# A nanobody against a Helicobacter dihydroneopterin aldolase/epimerase domain

Target, a dihydroneopterin aldolase/epimerase domain-containing protein from an unclassified Helicobacter: MQSLTLIIENFELEAIIGILDFERKIPQKILLEGVFTYDYHDKDFIDYIRVKNLIKELLETKQYGLIEEALLDIIKHLKQNFNPITSISLTLKKPQITNDCIVGVKVNKTF

Starting nanobody: DVQLVESGGGLVQPGGSLRLSCAASESISNWVAAAWYRQGPGEQRELVAVIYGNGGLWYADSVKGRFTISRDNAKNMVYLLMSNLRPEDTAVYYCNRGTEDPWGQGTQVTVSS

Backbone model:
């Protein structure tokens, strides 16, 4: 049994996210980065396309408010669907809302 | 408290143009977004156009191609250039920083022959 790490970088999508009035009405561009540590056993691997698609589906359908709420819900669903995952580091950024920086939130969770 | 003053409305014929202005009492440089809303007679206020902090743009389908939002951070001004106006564009127009408050008095736009 080996501990391996799945990496997702520069994952761009559009989603309803944020608590401001316009954020509830129009999708905005978001950037995600994720690192997913898992136990590898007998060629049972984590399908990174399935991980990416689950994250995409949740963000496109749930219309989260706070980034913190989105991250916590996403990691819950990821653990439920990918039991070998032992830790998740996930970052969500909102690149459009400032002209001089990019802001976001990161969660780190060990199971 | 932030004060917003809209101006530039008026009576115009169909197909005409108007340029709305919004003066803010604070620096708008750090606004995450600037927006124009409108409220027609007996209608709820609806979002018309947004310009994000990074300059990204959004328009409602009903005005896309006819309206242009812009902002001038140095002058603390937000603009809405309206072209090819239609009777259904008749409304009070409000600028906003994308929040529930504050709101100004708005500026009336009436498109009528």
């Amino acid at each position: 049994m080996q501990s391996l790490t799945l990496i997702i970088e520069n994952f761009e999508l559009e989603a309803i996210i944020g608590i401001l009035d316009f954020e509830r009405k129009i999708p905005q561009k978001i950037l995600l980065e994720g690192v997913f540590t898992y136990d590898y056993h007998d060629k049972d691997f984590i399908d990174y396309i399935r991980v990416k698609n689950l994250i995409k589906e949740l963000l496109e359908t749930k219309q989260y408010g706070l980034i913190e709420e989105a991250l916590l819900d996403i990691i819950k669903h990821l653990k439920q669907n990918f039991n070998p995952i032992t830790s998740i580091s996930l970052t969500l950024k909102k690149p459009q809302i400032t002209n001089d920086c990019i802001v976001g939130v990161k969660v780190n969770k060990t199971f | 408290d932030v004060q917003l003053v809209e101006s530039g409305g008026g009576l115009v014929q169909p197909g005409g143009s108007l340029r709305l202005s919004c003066a803010a009492s604070e620096s708008i440089s750090n606004w995450v977004a600037a927006a124009w809303y409108r409220q027609g007679p007996g209608e709820q206020r609806e979002l018309v156009a947004v310009i994000y902090g990074n300059g990204g743009l959004w328009y409602a389908d009903s005005v896309k191609g006819r309206f242009t939002i812009s902002r001038d951070n140095a002058k603390n001004m937000v603009y809405l250039l309206m072209s090819n106006l239609r009777p259904e564009d008749t409304a009070v127009y409000y600028c906003n920083r994308g929040t529930e408050d504050p709101w100004g008095q708005g500026t009336q736009v009436t498109v009528s022959s």

The site combines a helical stretch of the target, around Asp21, Phe22 and Lys25, with nearby Leu20 and Ile26 and a loop running from Pro95 to Asn99. The binder's CDR1 and CDR2 start out against target Phe22, CDR2 also meets target Gln96, and CDR3 lies beside target Asp21.

All structures and binding outcomes here are predicted rather than measured. Residues are numbered sequentially along each chain, not by an antibody scheme. Every replacement is in the binder and is made on the running best.

## CDR1 and CDR2 at the target surface

Does changing asparagine 54 to leucine do anything to binding? Yes, it is predicted to strengthen it, and this design becomes the running best. Asn54 packs on target Gln96 and shares a backbone hydrogen bond with it, whereas leucine lies against target Ile97 and Thr98. The pose shifts: binder Tyr52 reaches target Ile97 and binder Gly56 bonds to its backbone, while binder Val32 leaves Phe22 and Ile97 and binder Tyr37 loses its bond to Asp21. The new nonpolar packing may outweigh these losses.

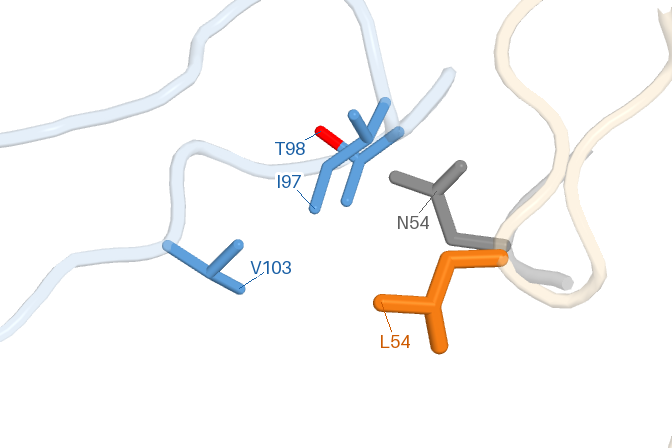
Asparagine 54 to leucine, with the old side chain gray, the new one orange, and target Ile97, Thr98 and Val103 blue. Throughout, dashed lines are the polar contacts of just the one model drawn; the text follows the consensus of the predictions, so the two can differ.

What are valine 32 to proline and tyrosine 52 to tryptophan likely to do to binding? Likely enhance it, and both are carried forward. Proline keeps valine's contact with target Leu20. Tryptophan keeps tyrosine's contacts with target Phe22 and Ile97 and adds Gln96. Its broader ring may bridge helix and loop better, though neither replacement is tested alone.

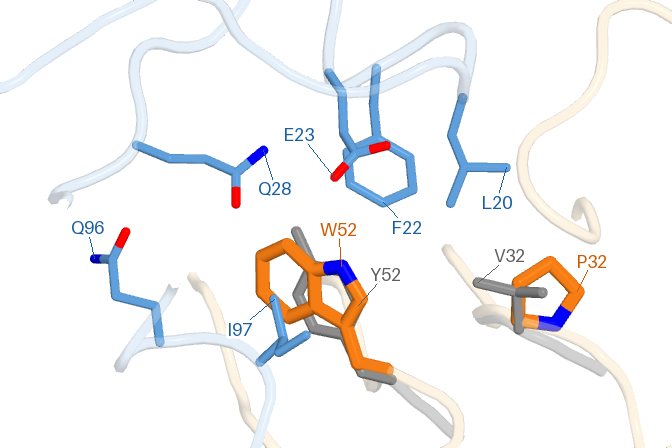
Valine 32 to proline and tyrosine 52 to tryptophan, with target Leu20, Phe22, Gln96 and Ile97.

Verdict on valine 50 to tyrosine, tryptophan 58 to methionine and glycine 98 to lysine? Strongly detrimental in the prediction. In the running best, Val50 packs on target Phe22, Trp58 covers target Ile26, and Gly98 bonds backbone to backbone with target Asp21. The variant has no reliable placement, and any of the replacements could be responsible.

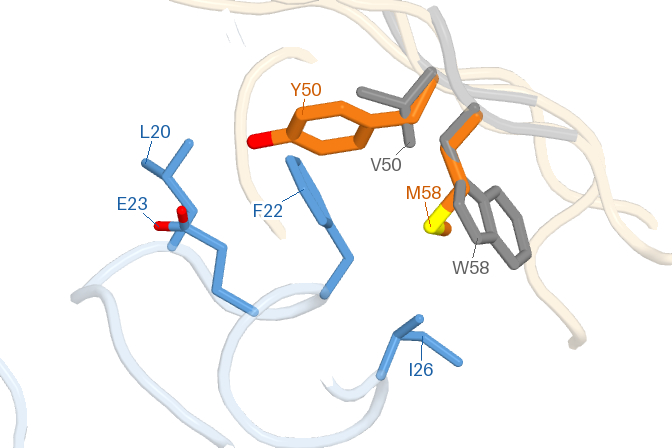
Valine 50 to tyrosine and tryptophan 58 to methionine, near target Phe22 and Ile26.

## Beside Asp21, Phe22 and the target loop

Does threonine 99 to aspartate affect binding at all? Yes, it is predicted to weaken it greatly. Thr99 only grazes target Asp21, yet with aspartate the binder's position becomes uncertain. Repulsion between neighbouring carboxylates is a plausible cause.

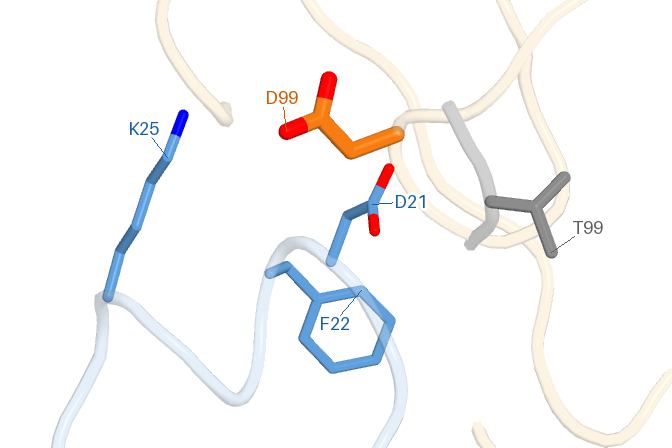
Threonine 99 to aspartate, near target Asp21, Phe22 and Lys25.

What should we expect from valine 50 to arginine with leucine 57 to valine? Probably much weaker binding. Val50 rests on target Phe22, while Leu57 just brushes target Gln96. No convincing complex emerges. A long, charged arginine may fit poorly where a compact hydrocarbon sits, but its effect is not isolated.

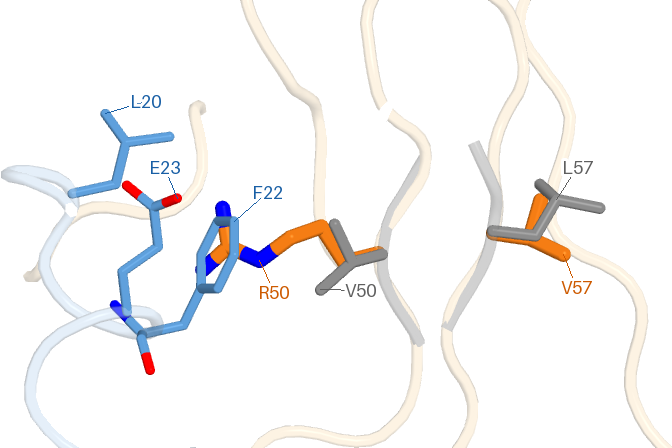
Valine 50 to arginine and leucine 57 to valine, with target Leu20, Phe22 and Glu23.

Verdict on glycine 55 to arginine? Predicted to be very detrimental. Gly55 lies lightly against target Ile97, Thr98 and Asn99, and the arginine variant cannot be placed with confidence. Such slight contacts explain little, although this CDR2 turn may need glycine's small size or backbone freedom.

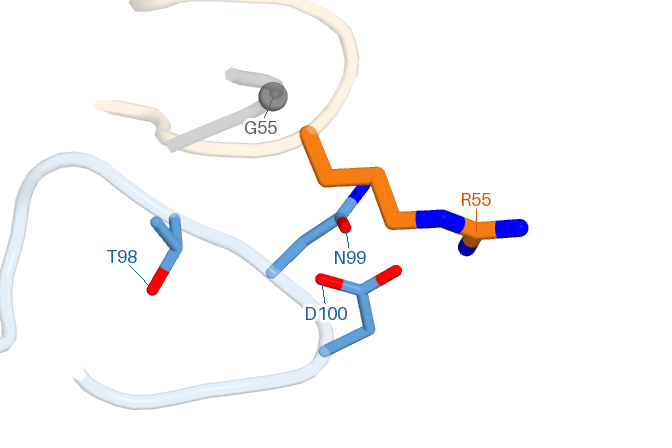
Glycine 55 to arginine, near target Thr98, Asn99 and Asp100.

Do tryptophan 52 to glutamate and glycine 98 to valine do anything to binding? Yes, modelled binding falls sharply. Trp52 spans target Phe22, Gln96 and Ile97, and Gly98 bonds to the backbone of target Asp21. The variant finds no dependable pose. Glutamate puts charge on a largely nonpolar patch and valine may crowd the backbone bond, so either could be at fault.

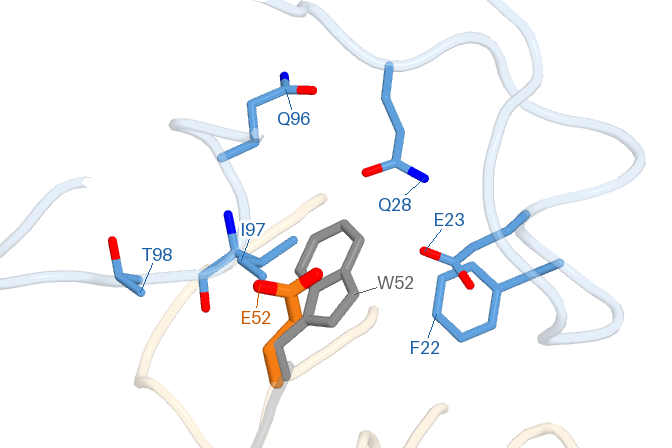
Tryptophan 52 to glutamate, with target Phe22, Gln96 and Ile97.

What is glutamate 100 to isoleucine likely to do to binding? Likely almost nothing, so the running best stands. Glu100 makes a backbone hydrogen bond to target Asp21 but also brings a like charge close to it. Isoleucine hardly touches that residue, and binder Leu47 gains contact with target Ile26. Losing the bond may offset relief from repulsion.

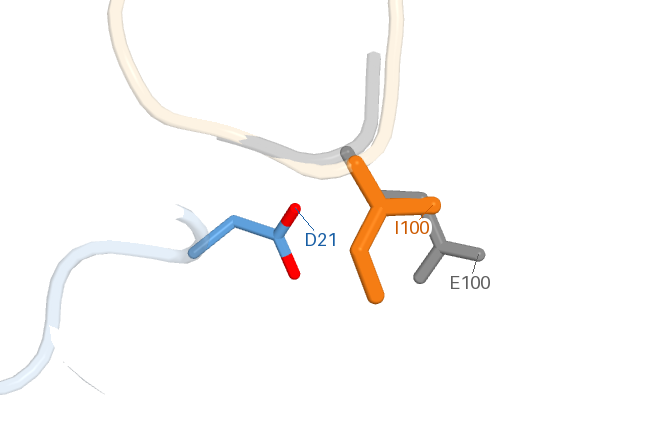
Glutamate 100 to isoleucine, beside target Asp21.

## The backbone contacts of CDR2 and CDR3

Verdict on glycine 56 to glutamate with leucine 57 to alanine? Markedly detrimental, as computed. Gly56's backbone bond with target Ile97 gives way to a hydrogen bond from glutamate to target Gln96, and position 57 loses its faint contact there. The pose shifts, bringing binder Pro32, Tyr37 and Val50 to target Ile97, Asp21 and Ile26, respectively. However, binder Leu47 leaves Phe22, Leu54 leaves Ile97, and Glu100 loses its bond to Asp21. This mixed exchange does not readily explain so large a drop.

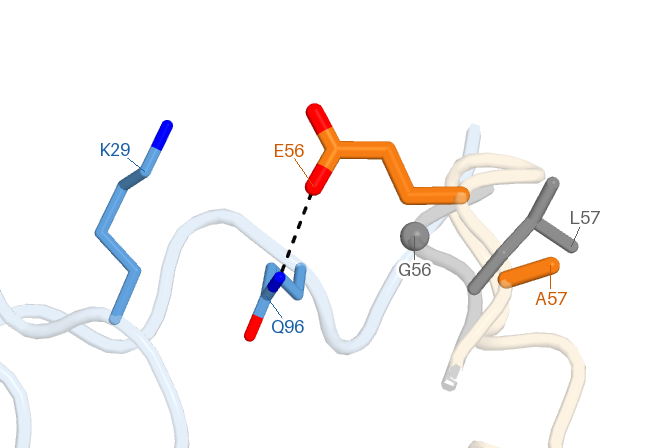
Glycine 56 to glutamate and leucine 57 to alanine, with target Lys29 and Gln96.

Do glycine 56 to alanine, glycine 98 to lysine and glutamate 100 to isoleucine change binding? Yes, they are predicted to weaken it severely. The original residues bond through their backbones, Gly56 to target Ile97 and the others to target Asp21. The variant's placement is unreliable. Since Ile100 is neutral alone, suspicion falls on the glycine replacements.

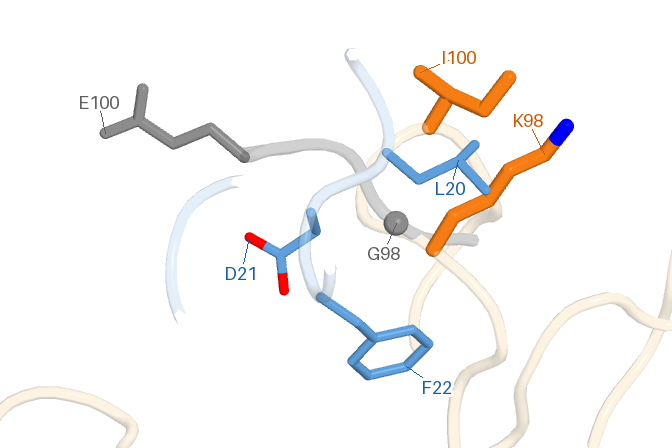
Glycine 98 to lysine and glutamate 100 to isoleucine, near target Leu20, Asp21 and Phe22.

What is glycine 56 to lysine likely to do? Likely diminish binding a great deal. Gly56 pairs with the backbone of target Ile97, and with lysine no trustworthy pose remains. A long, positively charged chain may be hard to accommodate against this loop.

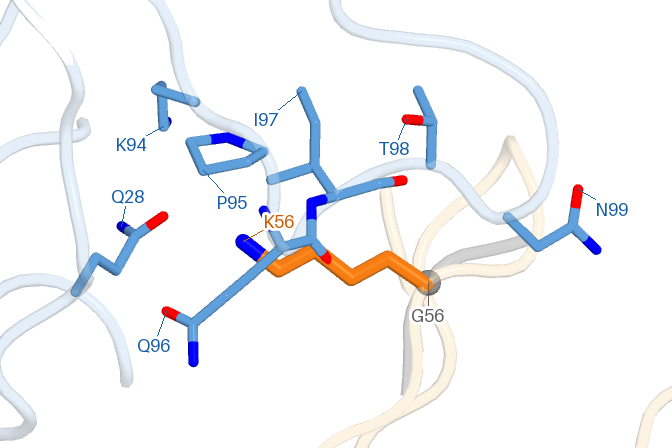
Glycine 56 to lysine, beside target Lys94, Gln96 and Ile97.

## Side chains around Phe22

Verdict on tryptophan 52 to leucine, leucine 57 to tyrosine and threonine 99 to valine? Expected to be highly detrimental. Trp52 packs on target Phe22, Gln96 and Ile97, whereas Leu57 and Thr99 only skim target Gln96 and Asp21. The variant has no clear docking position. Losing the large ring is a reasonable suspect, though the other replacements may contribute.

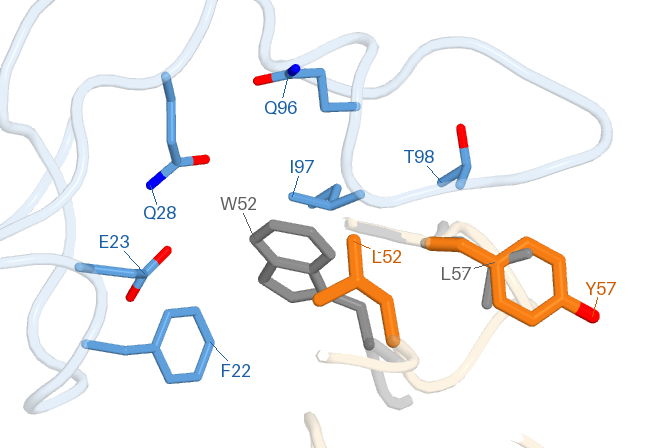
Tryptophan 52 to leucine and leucine 57 to tyrosine, with target Phe22, Gln96 and Ile97.

Do alanine 33 to phenylalanine, glycine 56 to alanine and glycine 98 to proline matter for binding? Yes, predicted binding is far weaker. Ala33 sits against target Phe22, and the glycines bond to the backbones of target Ile97 and Asp21. No credible pose results. Phenylalanine may be too bulky, and proline lacks a backbone NH, but the effects cannot be separated.

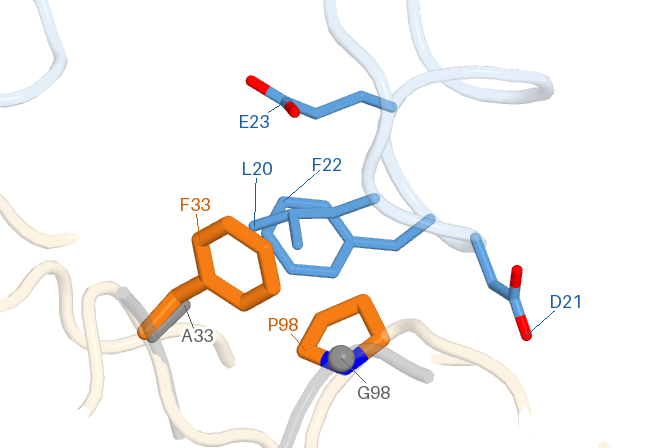
Alanine 33 to phenylalanine and glycine 98 to proline, near target Asp21 and Phe22.

What is tryptophan 52 to phenylalanine likely to do to binding? Likely reduce it substantially. Tryptophan reaches from target Phe22 to Gln96 and Ile97, while the phenylalanine variant has no secure placement. Aromatic character alone seems insufficient. Tryptophan and the earlier tyrosine both extend farther and carry a polar group, and either feature could matter.

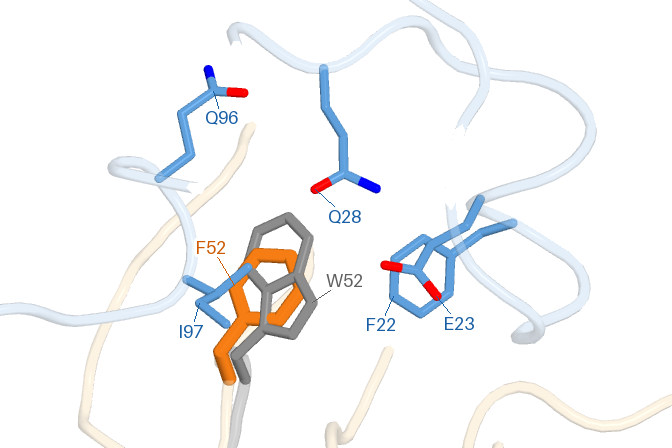
Tryptophan 52 to phenylalanine, with target Phe22, Gln96 and Ile97.

Verdict on glycine 98 to leucine? Strongly detrimental in the model. Gly98 bonds to the backbone of target Asp21, and leucine leaves the pose in doubt. This isolated replacement suggests that the close approach leaves little room for a side chain, which also fits the designs containing lysine, valine or proline here.

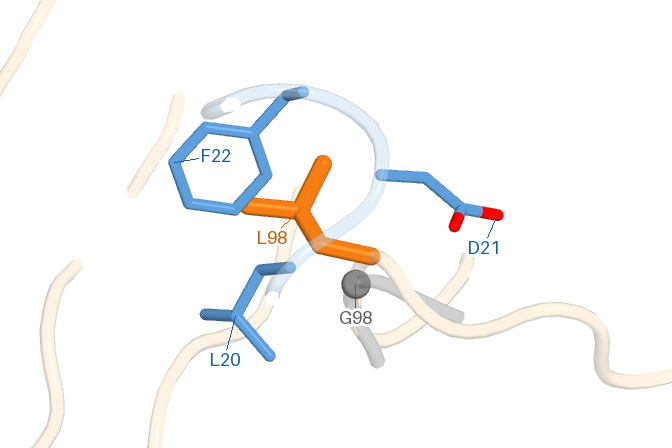
Glycine 98 to leucine, near target Leu20, Asp21 and Phe22.

## CDR2 along the Gln96 loop

Do leucine 54 to asparagine, glycine 56 to valine and aspartate 101 to glutamate alter binding? Yes, they are predicted to strengthen it, and all enter the running best. Position 54 leaves target Ile97 and Thr98 and recovers its packing and backbone bond with Gln96. Val56 also packs on target Gln96, in place of glycine's bond to Ile97. Position 101 makes no lasting contact either way.

As the pose shifts, binder Pro32 gains target Phe22 and Ile97, and binder Tyr37 regains its bond to target Asp21, while binder Glu100 loses its own. No single replacement can take the credit, but the preferred residue at 54 appears to depend on its neighbours, and glycine is not essential at 56.

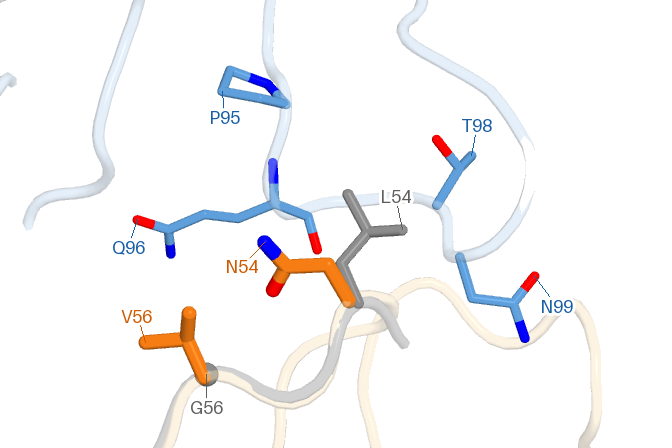
Leucine 54 to asparagine and glycine 56 to valine, with target Pro95, Gln96 and Thr98.

What are glycine 53 to proline, asparagine 54 to glutamine and threonine 99 to serine likely to do? Likely diminish binding considerably. Gly53 and Asn54 both bond to the backbone of target Gln96. Instead, proline packs on target Ile97, Thr98 and Asn99, and glutamine bonds to the backbone of target Thr98. Serine loses threonine's light touch on target Leu20 and Asp21. Binder Trp52 also leaves target Ile26, and binder Val56 leaves Gln96. The new contacts seem a poor substitute for the pairing with Gln96.

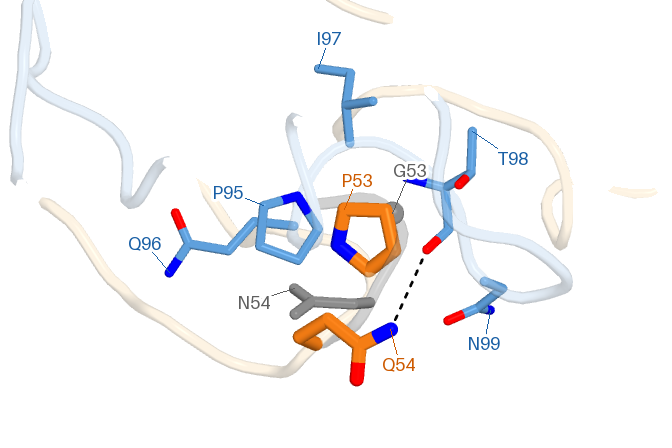
Glycine 53 to proline and asparagine 54 to glutamine, along target Pro95 to Asn99.

## CDR1 facing Phe22

Verdict on alanine 33 to glycine? Predicted to be beneficial, giving a new running best. Alanine packs on target Phe22, whereas glycine scarcely meets it. Binder Pro32 also loses that contact, but binder Tyr37 gains packing on target Asp21 and binder Trp52 on target Glu23. Removing the methyl group may let the helix settle closer.

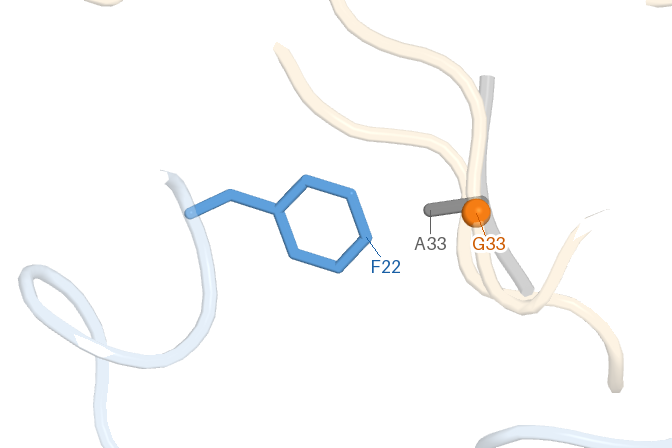
Alanine 33 to glycine, beside target Phe22.

Does glycine 33 to tyrosine do anything to binding? Yes, it is expected to weaken it drastically. Glycine just grazes target Phe22, and the tyrosine variant cannot be positioned reliably. A large ring probably competes for the space Phe22 occupies, consistent with the earlier design containing Phe33.

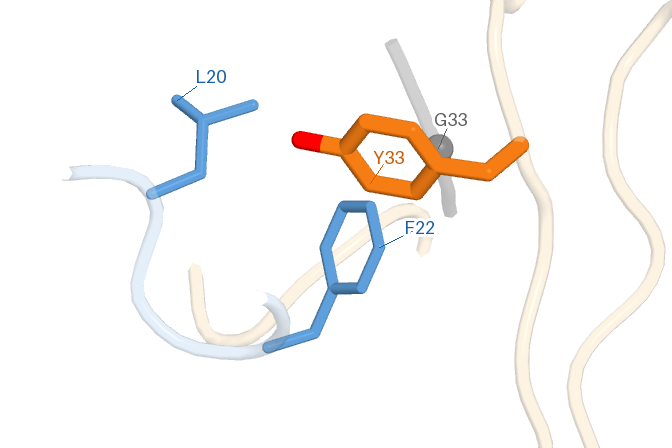
Glycine 33 to tyrosine, near target Leu20 and Phe22.

## What the target wants

The best design overall is the one that introduces Gly33. It differs from the start by Pro32, Gly33, Trp52, Val56 and Glu101, and is predicted to bind far better, with a confidently modelled interface.

Its sequence: DVQLVESGGGLVQPGGSLRLSCAASESISNWPGAAWYRQGPGEQRELVAVIWGNGVLWYADSVKGRFTISRDNAKNMVYLLMSNLRPEDTAVYYCNRGTEEPWGQGTQVTVSS

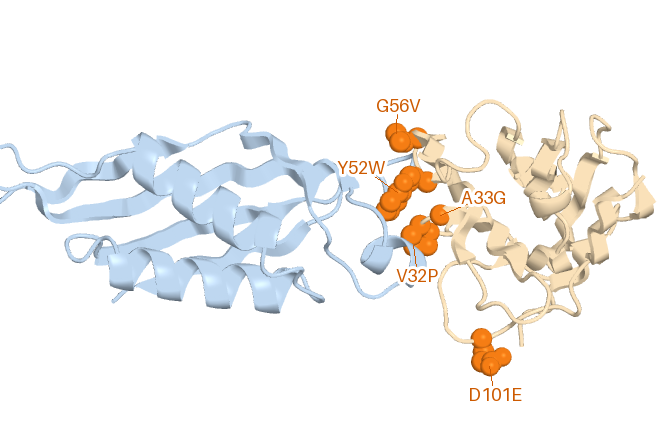
The final complex, with the target pale blue, the binder pale orange, and side chains that differ from the start as orange spheres.

The predictions favor a nonpolar cradle for target Phe22, built from binder Leu47, Val50 and Trp52, with space left by glycine at 33. Tryptophan at 52 extends to target Glu23, Ile26, Gln28, Gln96 and Ile97. Binder Pro32 covers target Leu20 and Ile97, and binder Trp58 covers Ile26.

They also favor close backbone pairing: binder Gly53 and Asn54 with target Gln96, flanked by a compact, nonpolar Val56, and binder Gly98 with target Asp21, which also bonds to binder Tyr37. Binder position 100 appears more forgiving.

The models argue against bulky side chains at binder positions 33 and 98, arginine at 55, lysine at 56, aspartate at 99 and phenylalanine at 52. Large or charged residues at 50 also look risky, although they appear only alongside other replacements.